How can a small helical protein grip a surface where aromatic rings lie among charged side chains, mostly on loops? That is the problem posed by this site on a BACON domain-containing protein from Prevotella: covering nonpolar surface is favorable, but stripping water from the polar groups beside it has a cost.

The target's sequence: MASALLGFASCGDKTDPVGLWDPMEWVADHPGNPTKITAEAKGGTFAVTCTNYSRPWLDSYVTVDGKKVLAVEEGKEWDYRHIKKDWYEIEVKGNTYWLTIEPNTTGKERTLTVYVTAGDIFDTINIVQKKE

The starting design, a 91-residue minibinder: QNFLEELKKLPPNSLDFRLIAQKLALRMMGSKNKKNPEKFAKDIVKYAKNDPKMKEVIKAFIELVKKELKQFPPEYREVVKKTIKELEKLL

Computed backbone of the complex, before any changes:
Amino acid sequence: MASALLGFASCGDKTDPVGLWDPMEWVADHPGNPTKITAEAKGGTFAVTCTNYSRPWLDSYVTVDGKKVLAVEEGKEWDYRHIKKDWYEIEVKGNTYWLTIEPNTTGKERTLTVYVTAGDIFDTINIVQKKE
Amino acid sequence: QNFLEELKKLPPNSLDFRLIAQKLALRMMGSKNKKNPEKFAKDIVKYAKNDPKMKEVIKAFIELVKKELKQFPPEYREVVKKTIKELEKLL
Repeated sequence: MASALLGFASCGDKTDPVGLWDPMEWVADHPGNPTKITAEAKGGTFAVTCTNYSRPWLDSYVTVDGKKVLAVEEGKEWDYRHIKKDWYEIEVKGNTYWLTIEPNTTGKERTLTVYVTAGDIFDTINIVQKKE
Repeated sequence: QNFLEELKKLPPNSLDFRLIAQKLALRMMGSKNKKNPEKFAKDIVKYAKNDPKMKEVIKAFIELVKKELKQFPPEYREVVKKTIKELEKLL
């Protein structure tokens, strides 16, 4: 028992240097899963709030229709709280992610995965935008 | 999520390696890890014990983070530099 307790007391050290933090928790105004957004073709603005970390960030890339897209050119500094591209904008204000989605004129459903973090733990916000 | 094991599966010059390495670097800036860079470095180096492949992965990670330091938020660059220095010392 004593050896197991000593091993247990140091389990964060030996199991995963980064894997023991609480999952990010979320609320949003839309029904269902807060981090799953179904946007109409006309677009809109969405707010998704992380309730258990006060200063979360954005990761350095998103996934658009299954392909990874860098937030900014390689080697350039970026604001880890703001990504703006041609049809989506994400801005972190305090603990709230504001997502602005432009009208979908492509004639096809499109997807965006936003990678988010509190530094210790990682999560995603997922957008599917209707074609019509 | 064990980012070191993910990195071990990837070519060090690949985009996927770079993106996973950036996630591991973001953890250096996390609320708990930034307070104790020496412990973070010790925990990472433990993965290289008797694992030459993981040692090479950690070396590649170190070099990538040093190259890309300016991309990290300015307020965390010093803690990232300190953690990398500790990793180099221990590795």

All structures and changes in binding described here are computed, not measured. Each variant adds one mutation to the best design so far.

## Binder position 26

What does phenylalanine in place of Leu26 do? It is predicted to boost binding, and is carried forward. From the binder's second helix, leucine rests against the target's Trp57 and Phe122. Phenylalanine keeps both and also reaches Asp59 and Tyr80, so its broad ring probably fills this aromatic patch better. Elsewhere, binder Gln71 gains a backbone hydrogen bond to target Tyr80, while binder Arg27 lets go of target Asp120.

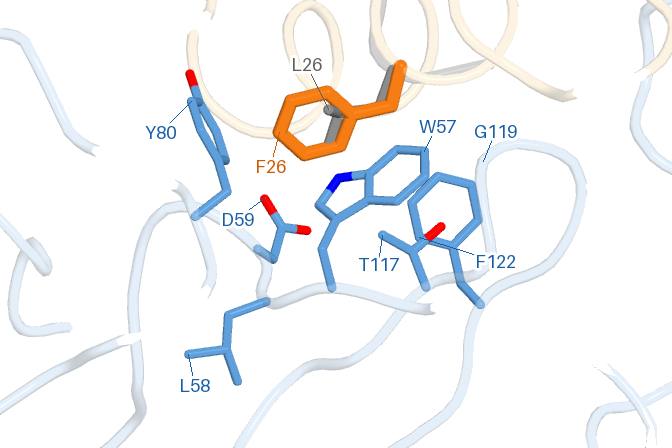
Phenylalanine (orange) in place of Leu26 (gray), with target residues including Trp57, Asp59, Tyr80 and Phe122 in blue. Each close-up shows one of several predicted models, with close polar atoms joined by dashes; the text follows the consensus of the predictions, so the two can differ.

## Binder position 23

How does tryptophan in place of Lys23 fare? Predicted affinity is much lower, so lysine stays. This second-helix residue forms a salt bridge with the target's Asp59 and lies against Tyr61 and Phe122. The variant cannot be placed reliably on the target. A bulky, neutral ring presumably cannot replace a slender chain with a charged tip.

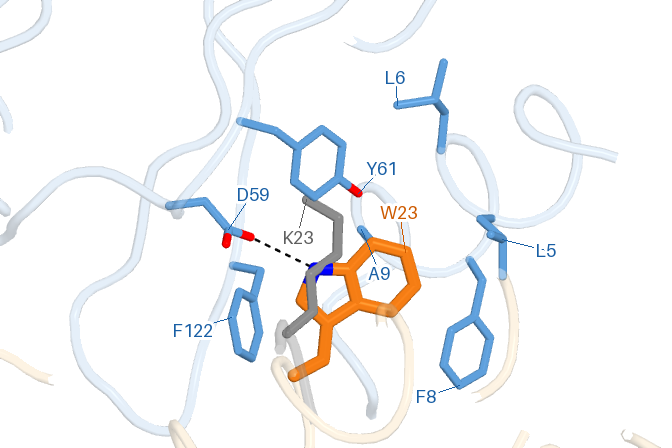
Tryptophan in place of Lys23, with target residues including Asp59, Tyr61 and Phe122.

## Binder position 72

What follows from glutamine in place of Phe72? The mutation is predicted to be beneficial, and is kept. In this loop, phenylalanine only grazes the target's Tyr80, and glutamine finds no lasting partner. Binder Arg27 regains contact with target Asp120, while binder Gln22 loses a hydrogen bond to target Ser60. These contacts do not clearly explain the gain.

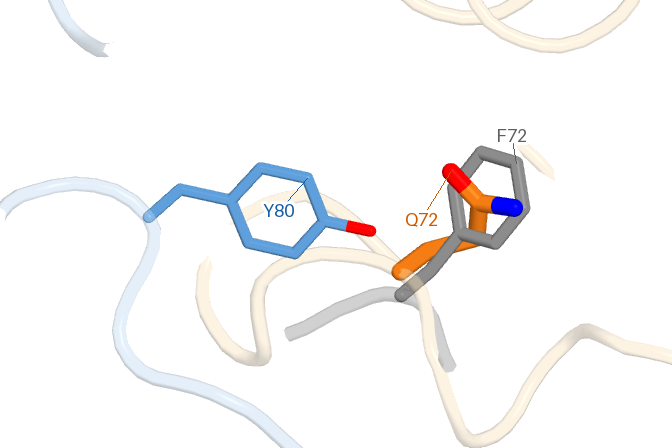
Glutamine in place of Phe72, with the target's Tyr80.

## Binder position 27

Does methionine in place of Arg27 make a difference? It is predicted to be roughly neutral, and arginine remains. From the second helix, arginine forms a salt bridge with the target's Asp16, touches Val18, Asp120 and Phe122, and shares a backbone hydrogen bond with Gly119. Methionine keeps only the Asp120 and Phe122 contacts, suggesting that the charge is dispensable here.

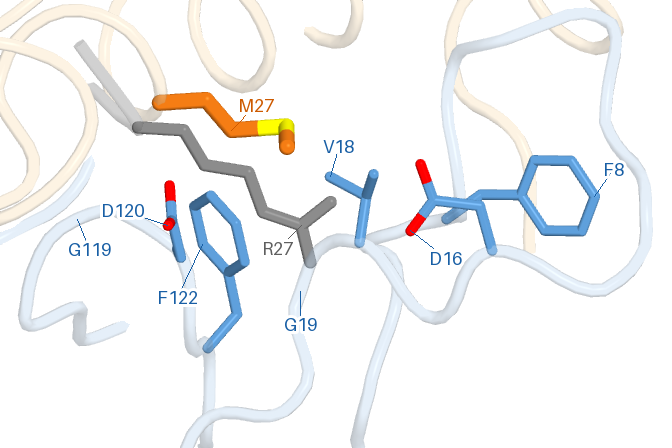
Methionine in place of Arg27, with target residues including Asp16, Val18, Asp120 and Phe122.

## Binder position 70

What about tyrosine in place of Lys70? Predicted affinity is about the same, and the mutation is not adopted. Either side chain, on the fifth helix, merely brushes the target's Glu77, which may be why its chemistry matters little. New contacts elsewhere, including binder Ile44 against target Val18, bring no clear advantage.

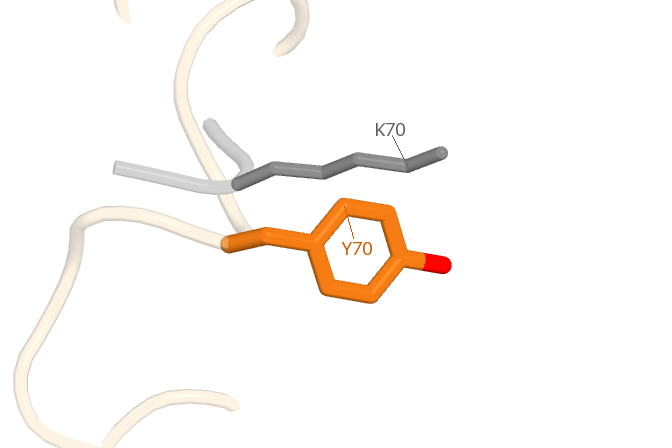
Tyrosine in place of Lys70, with no target residue near enough to show.

## Binder position 30

How does the complex respond to glutamine in place of Gly30? The mutation is predicted to destabilize it greatly, and is dropped. The loop glycine lightly touches the target's Ala118, Gly119 and Asp120. Glutamine presses against Trp21, Gly119 and Asp120 and hydrogen-bonds to the Ala118 backbone, while binder Lys23 loses its packing against target Tyr61. Despite the added contacts, this loop may need glycine's small size or backbone freedom.

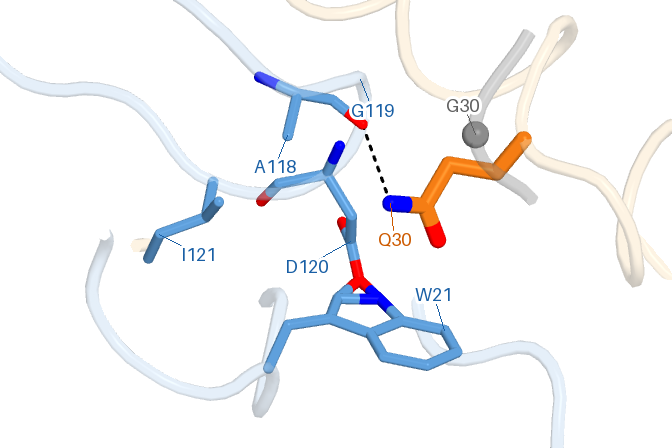
Glutamine in place of Gly30, with target residues including Trp21, Ala118, Gly119 and Asp120.

## Binder position 18

What comes of serine in place of Arg18? It is predicted to diminish binding, so arginine is retained. Neither residue, on the second helix, holds a steady contact with the target, though binder Tyr47 separates from target Lys14. The contacts offer no direct explanation. Serine may weaken the helix, or arginine's charge may attract this acidic site from a distance.

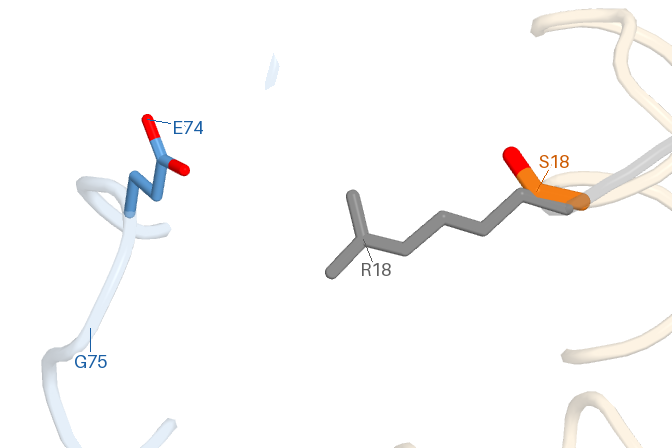
Serine in place of Arg18, with the target's Glu74 and Gly75.

## Binder position 26 again

What happens with valine in place of Phe26? Predicted affinity is far lower, and phenylalanine stays. In the best design so far, the ring meets the target's Trp57, Asp59, Thr117, Gly119 and Phe122. Valine reaches all but Asp59, yet it offers less surface and suits a helix poorly. Together with the leucine comparison, this suggests that the patch rewards a large side chain.

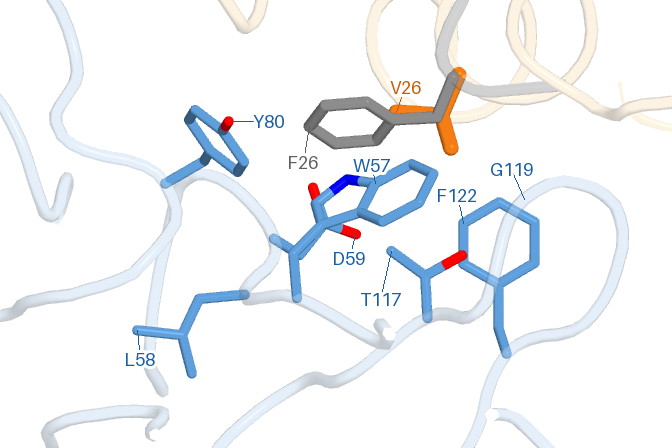
Valine in place of Phe26, with target residues including Trp57, Asp59, Thr117 and Phe122.

## Binder position 73

How does serine in place of Pro73 turn out? It is predicted to stabilize the complex, giving a new best design so far. The loop proline leans on the target's Tyr80; serine does too, and adds a backbone hydrogen bond to it. Removing proline's ring frees a backbone NH and relaxes the chain, which may allow that bond. Other contacts also change: binder Gln1 and Gln71 hydrogen-bond to the backbones of target Phe122 and Lys76, respectively, while binder Phe26 leaves target Thr117 and Phe122.

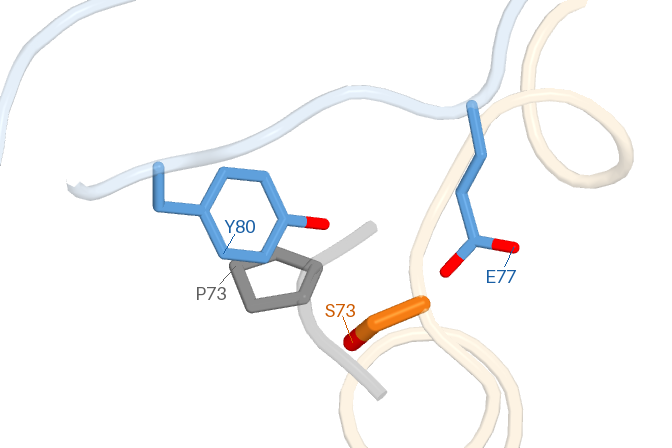
Serine in place of Pro73, with the target's Glu77 and Tyr80.

## Binder position 4

What is the effect of tyrosine in place of Leu4? It is predicted to be strongly deleterious, and is discarded. Both side chains meet the target's Pro17 from the first helix. However, binder Asn2 loses target Asp16, and binder Arg27 loses target Gly19 and its hydrogen bond to Asp120. The larger ring may disturb the fit nearby.

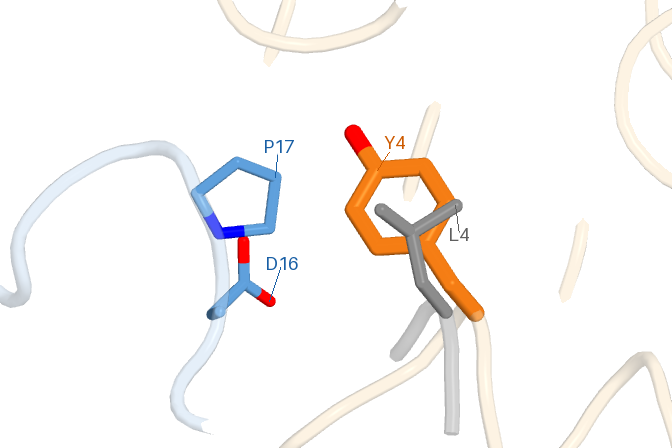
Tyrosine in place of Leu4, with the target's Asp16 and Pro17.

## Binder position 71

What does phenylalanine in place of Gln71 bring? It is predicted to diminish binding sharply, so glutamine remains. On the fifth helix, Gln71 hydrogen-bonds to the backbones of the target's Lys76 and Trp78. Phenylalanine instead lies against target Arg55, and the whole binder shifts. Its side chain cannot form such bonds, which may unseat this edge of the interface.

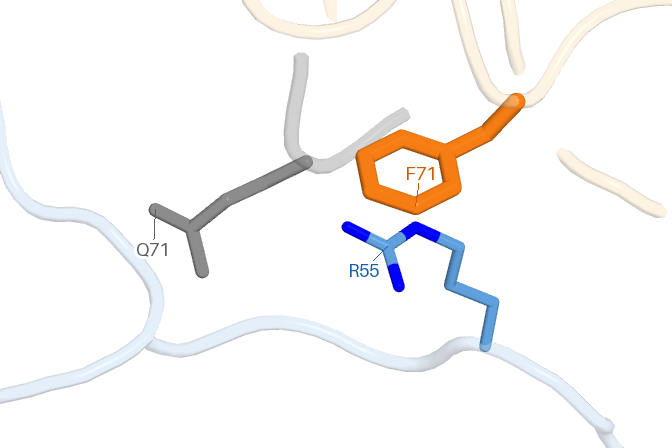
Phenylalanine in place of Gln71, with the target's Arg55 and the previous binder superimposed on the new pose.

## Binder position 27 again

And isoleucine in place of Arg27? This variant has much lower predicted affinity and is set aside. Arginine pairs with the target's Asp16, contacts Val18 and Gly19, and hydrogen-bonds to the Gly119 and Asp120 backbones. Isoleucine only skims target Ala4, Gly119 and Asp120, and the binder moves. Since methionine was tolerated in an earlier design, the shorter, branched shape is a likelier cause than the missing charge.

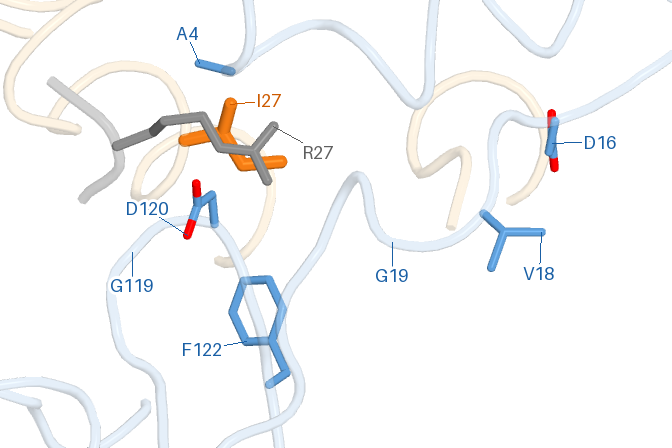
Isoleucine in place of Arg27, with target residues including Asp16, Val18, Gly119 and Asp120.

## Binder position 22

Where does lysine in place of Gln22 lead? It is predicted to destabilize the complex severely, and is not kept. Glutamine, on the second helix, rests on the target's Trp78, whereas lysine just grazes Ser60. Binder Gln72 also loses target Trp78, and binder Ser73 its hydrogen bond to target Tyr80, so the disturbance seems to spread to the binder's loop.

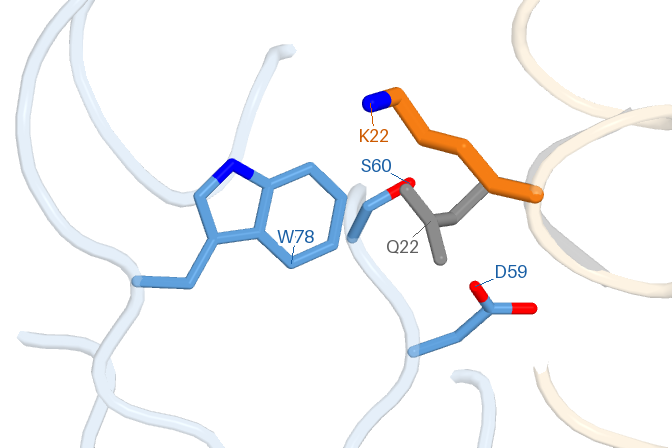
Lysine in place of Gln22, with the target's Asp59, Ser60 and Trp78.

## Binder position 32

How does methionine in place of Lys32 compare? It is predicted to be highly deleterious, and lysine stays. From the third helix, lysine lies against the target's Trp21, while the variant's placement is too uncertain to interpret. Positive charges are attracted to aromatic faces, an interaction that methionine may forfeit here.

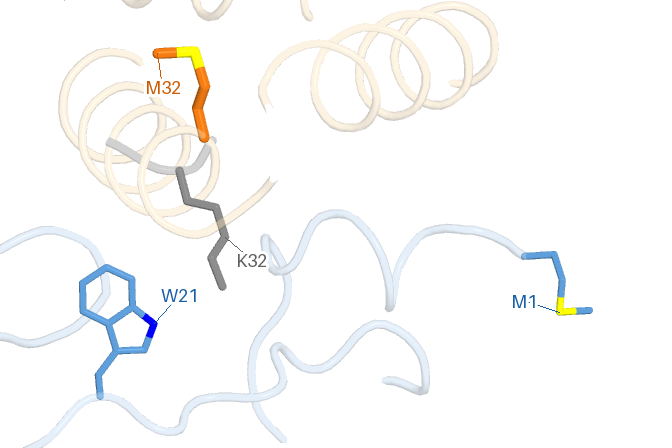
Methionine in place of Lys32, with the target's Met1 and Trp21.

## Binder position 19

What changes with methionine in place of Leu19? Predicted affinity is far lower, so leucine is retained. Both contact the target's Tyr61 and Lys68 from the second helix. Methionine adds target Leu70, while binder Gln72 loses target Trp78. The contacts hardly explain so large a drop, though immobilizing a more flexible chain could contribute.

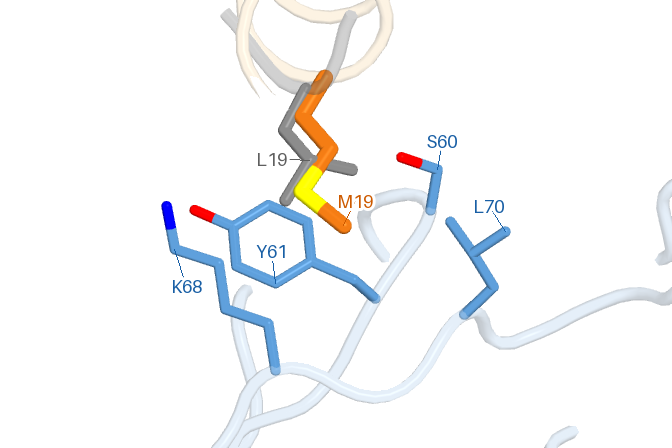
Methionine in place of Leu19, with the target's Ser60, Tyr61, Lys68 and Leu70.

## Binder position 29

What results from phenylalanine in place of Met29? The mutation is predicted to diminish binding greatly, and is left out. Methionine, on the second helix, nestles against the target's Trp57. No dependable arrangement emerges for the variant; perhaps a rigid ring cannot adapt to the space that methionine fills.

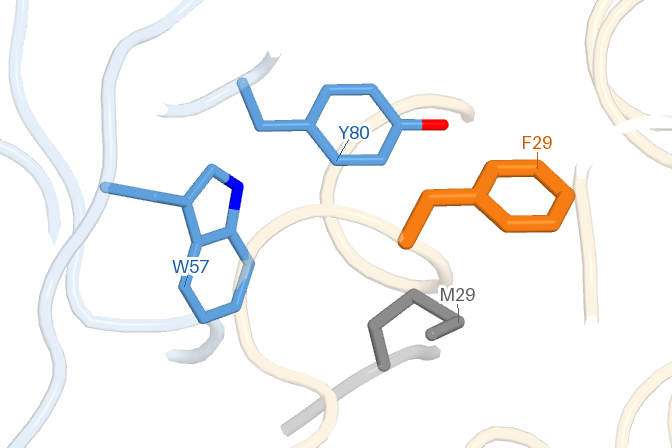
Phenylalanine in place of Met29, superimposed on the earlier design's pose, with the target's Trp57 and Tyr80.

## Binder position 40

How does lysine in place of Phe40 perform? It is predicted to destabilize the complex greatly, so phenylalanine remains. The ring, on the fourth helix, covers the target's Val18. With lysine, the binder's position on the target becomes uncertain. A charge is probably costly in this nonpolar spot, and might also upset the binder's own fold.

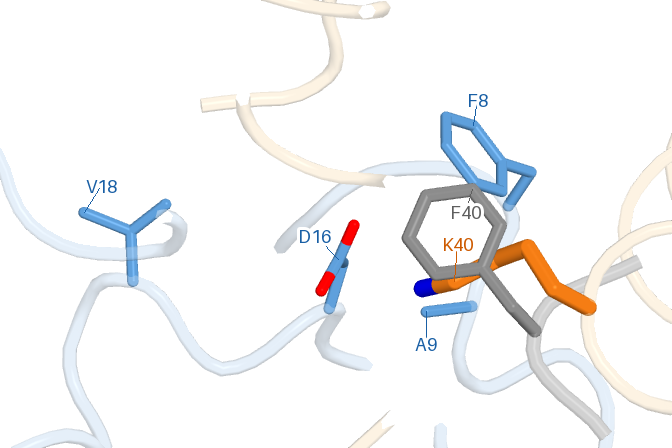
Lysine in place of Phe40, with the target's Phe8, Ala9, Asp16 and Val18.

## What does this target want from a binder?

The best design overall has phenylalanine in place of Leu26, glutamine in place of Phe72 and serine in place of Pro73. Its predicted affinity is much higher than the starting design's, and its interface is modelled with confidence.

Its sequence: QNFLEELKKLPPNSLDFRLIAQKLAFRMMGSKNKKNPEKFAKDIVKYAKNDPKMKEVIKAFIELVKKELKQQSPEYREVVKKTIKELEKLL

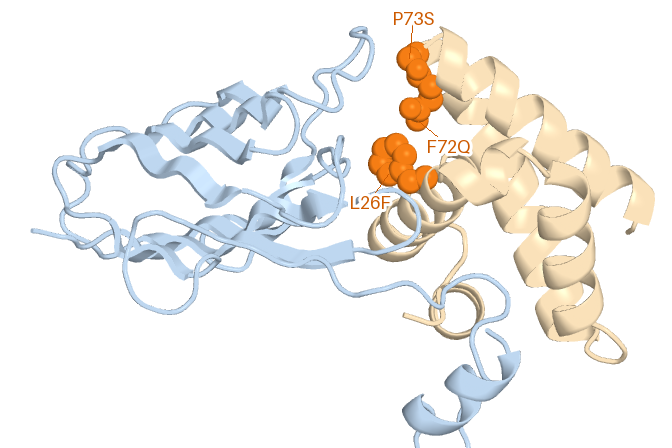
The final complex, with the target pale blue, the binder pale orange and the mutated side chains as orange spheres.

The predictions favor an interface built around the binder's second helix. It presents Leu19 to the target's Tyr61 and Lys68, a positively charged Lys23 to target Asp59, and a neutral Gln22 to target Trp78. An aromatic ring at position 26 and a flexible methionine at 29 share the target's Trp57. Position 27 appears to need a long, unbranched side chain more than a charge.

Around this helix, the predictions favor nonpolar Leu4 and Phe40 on the binder, facing the target's Pro17 and Val18, and binder Lys32 against target Trp21. Polar residues at binder positions 71 to 73 supply hydrogen bonds, several through the backbone, to the target loop bearing Trp78 and Tyr80.

They argue against larger rings at binder positions 4, 23, 29 and 71, valine at 26, isoleucine at 27, lysine at 22 or 40, and giving up Gly30 or Arg18. Extra contacts alone are a poor guide, since variants that gained them could still have far lower predicted affinity.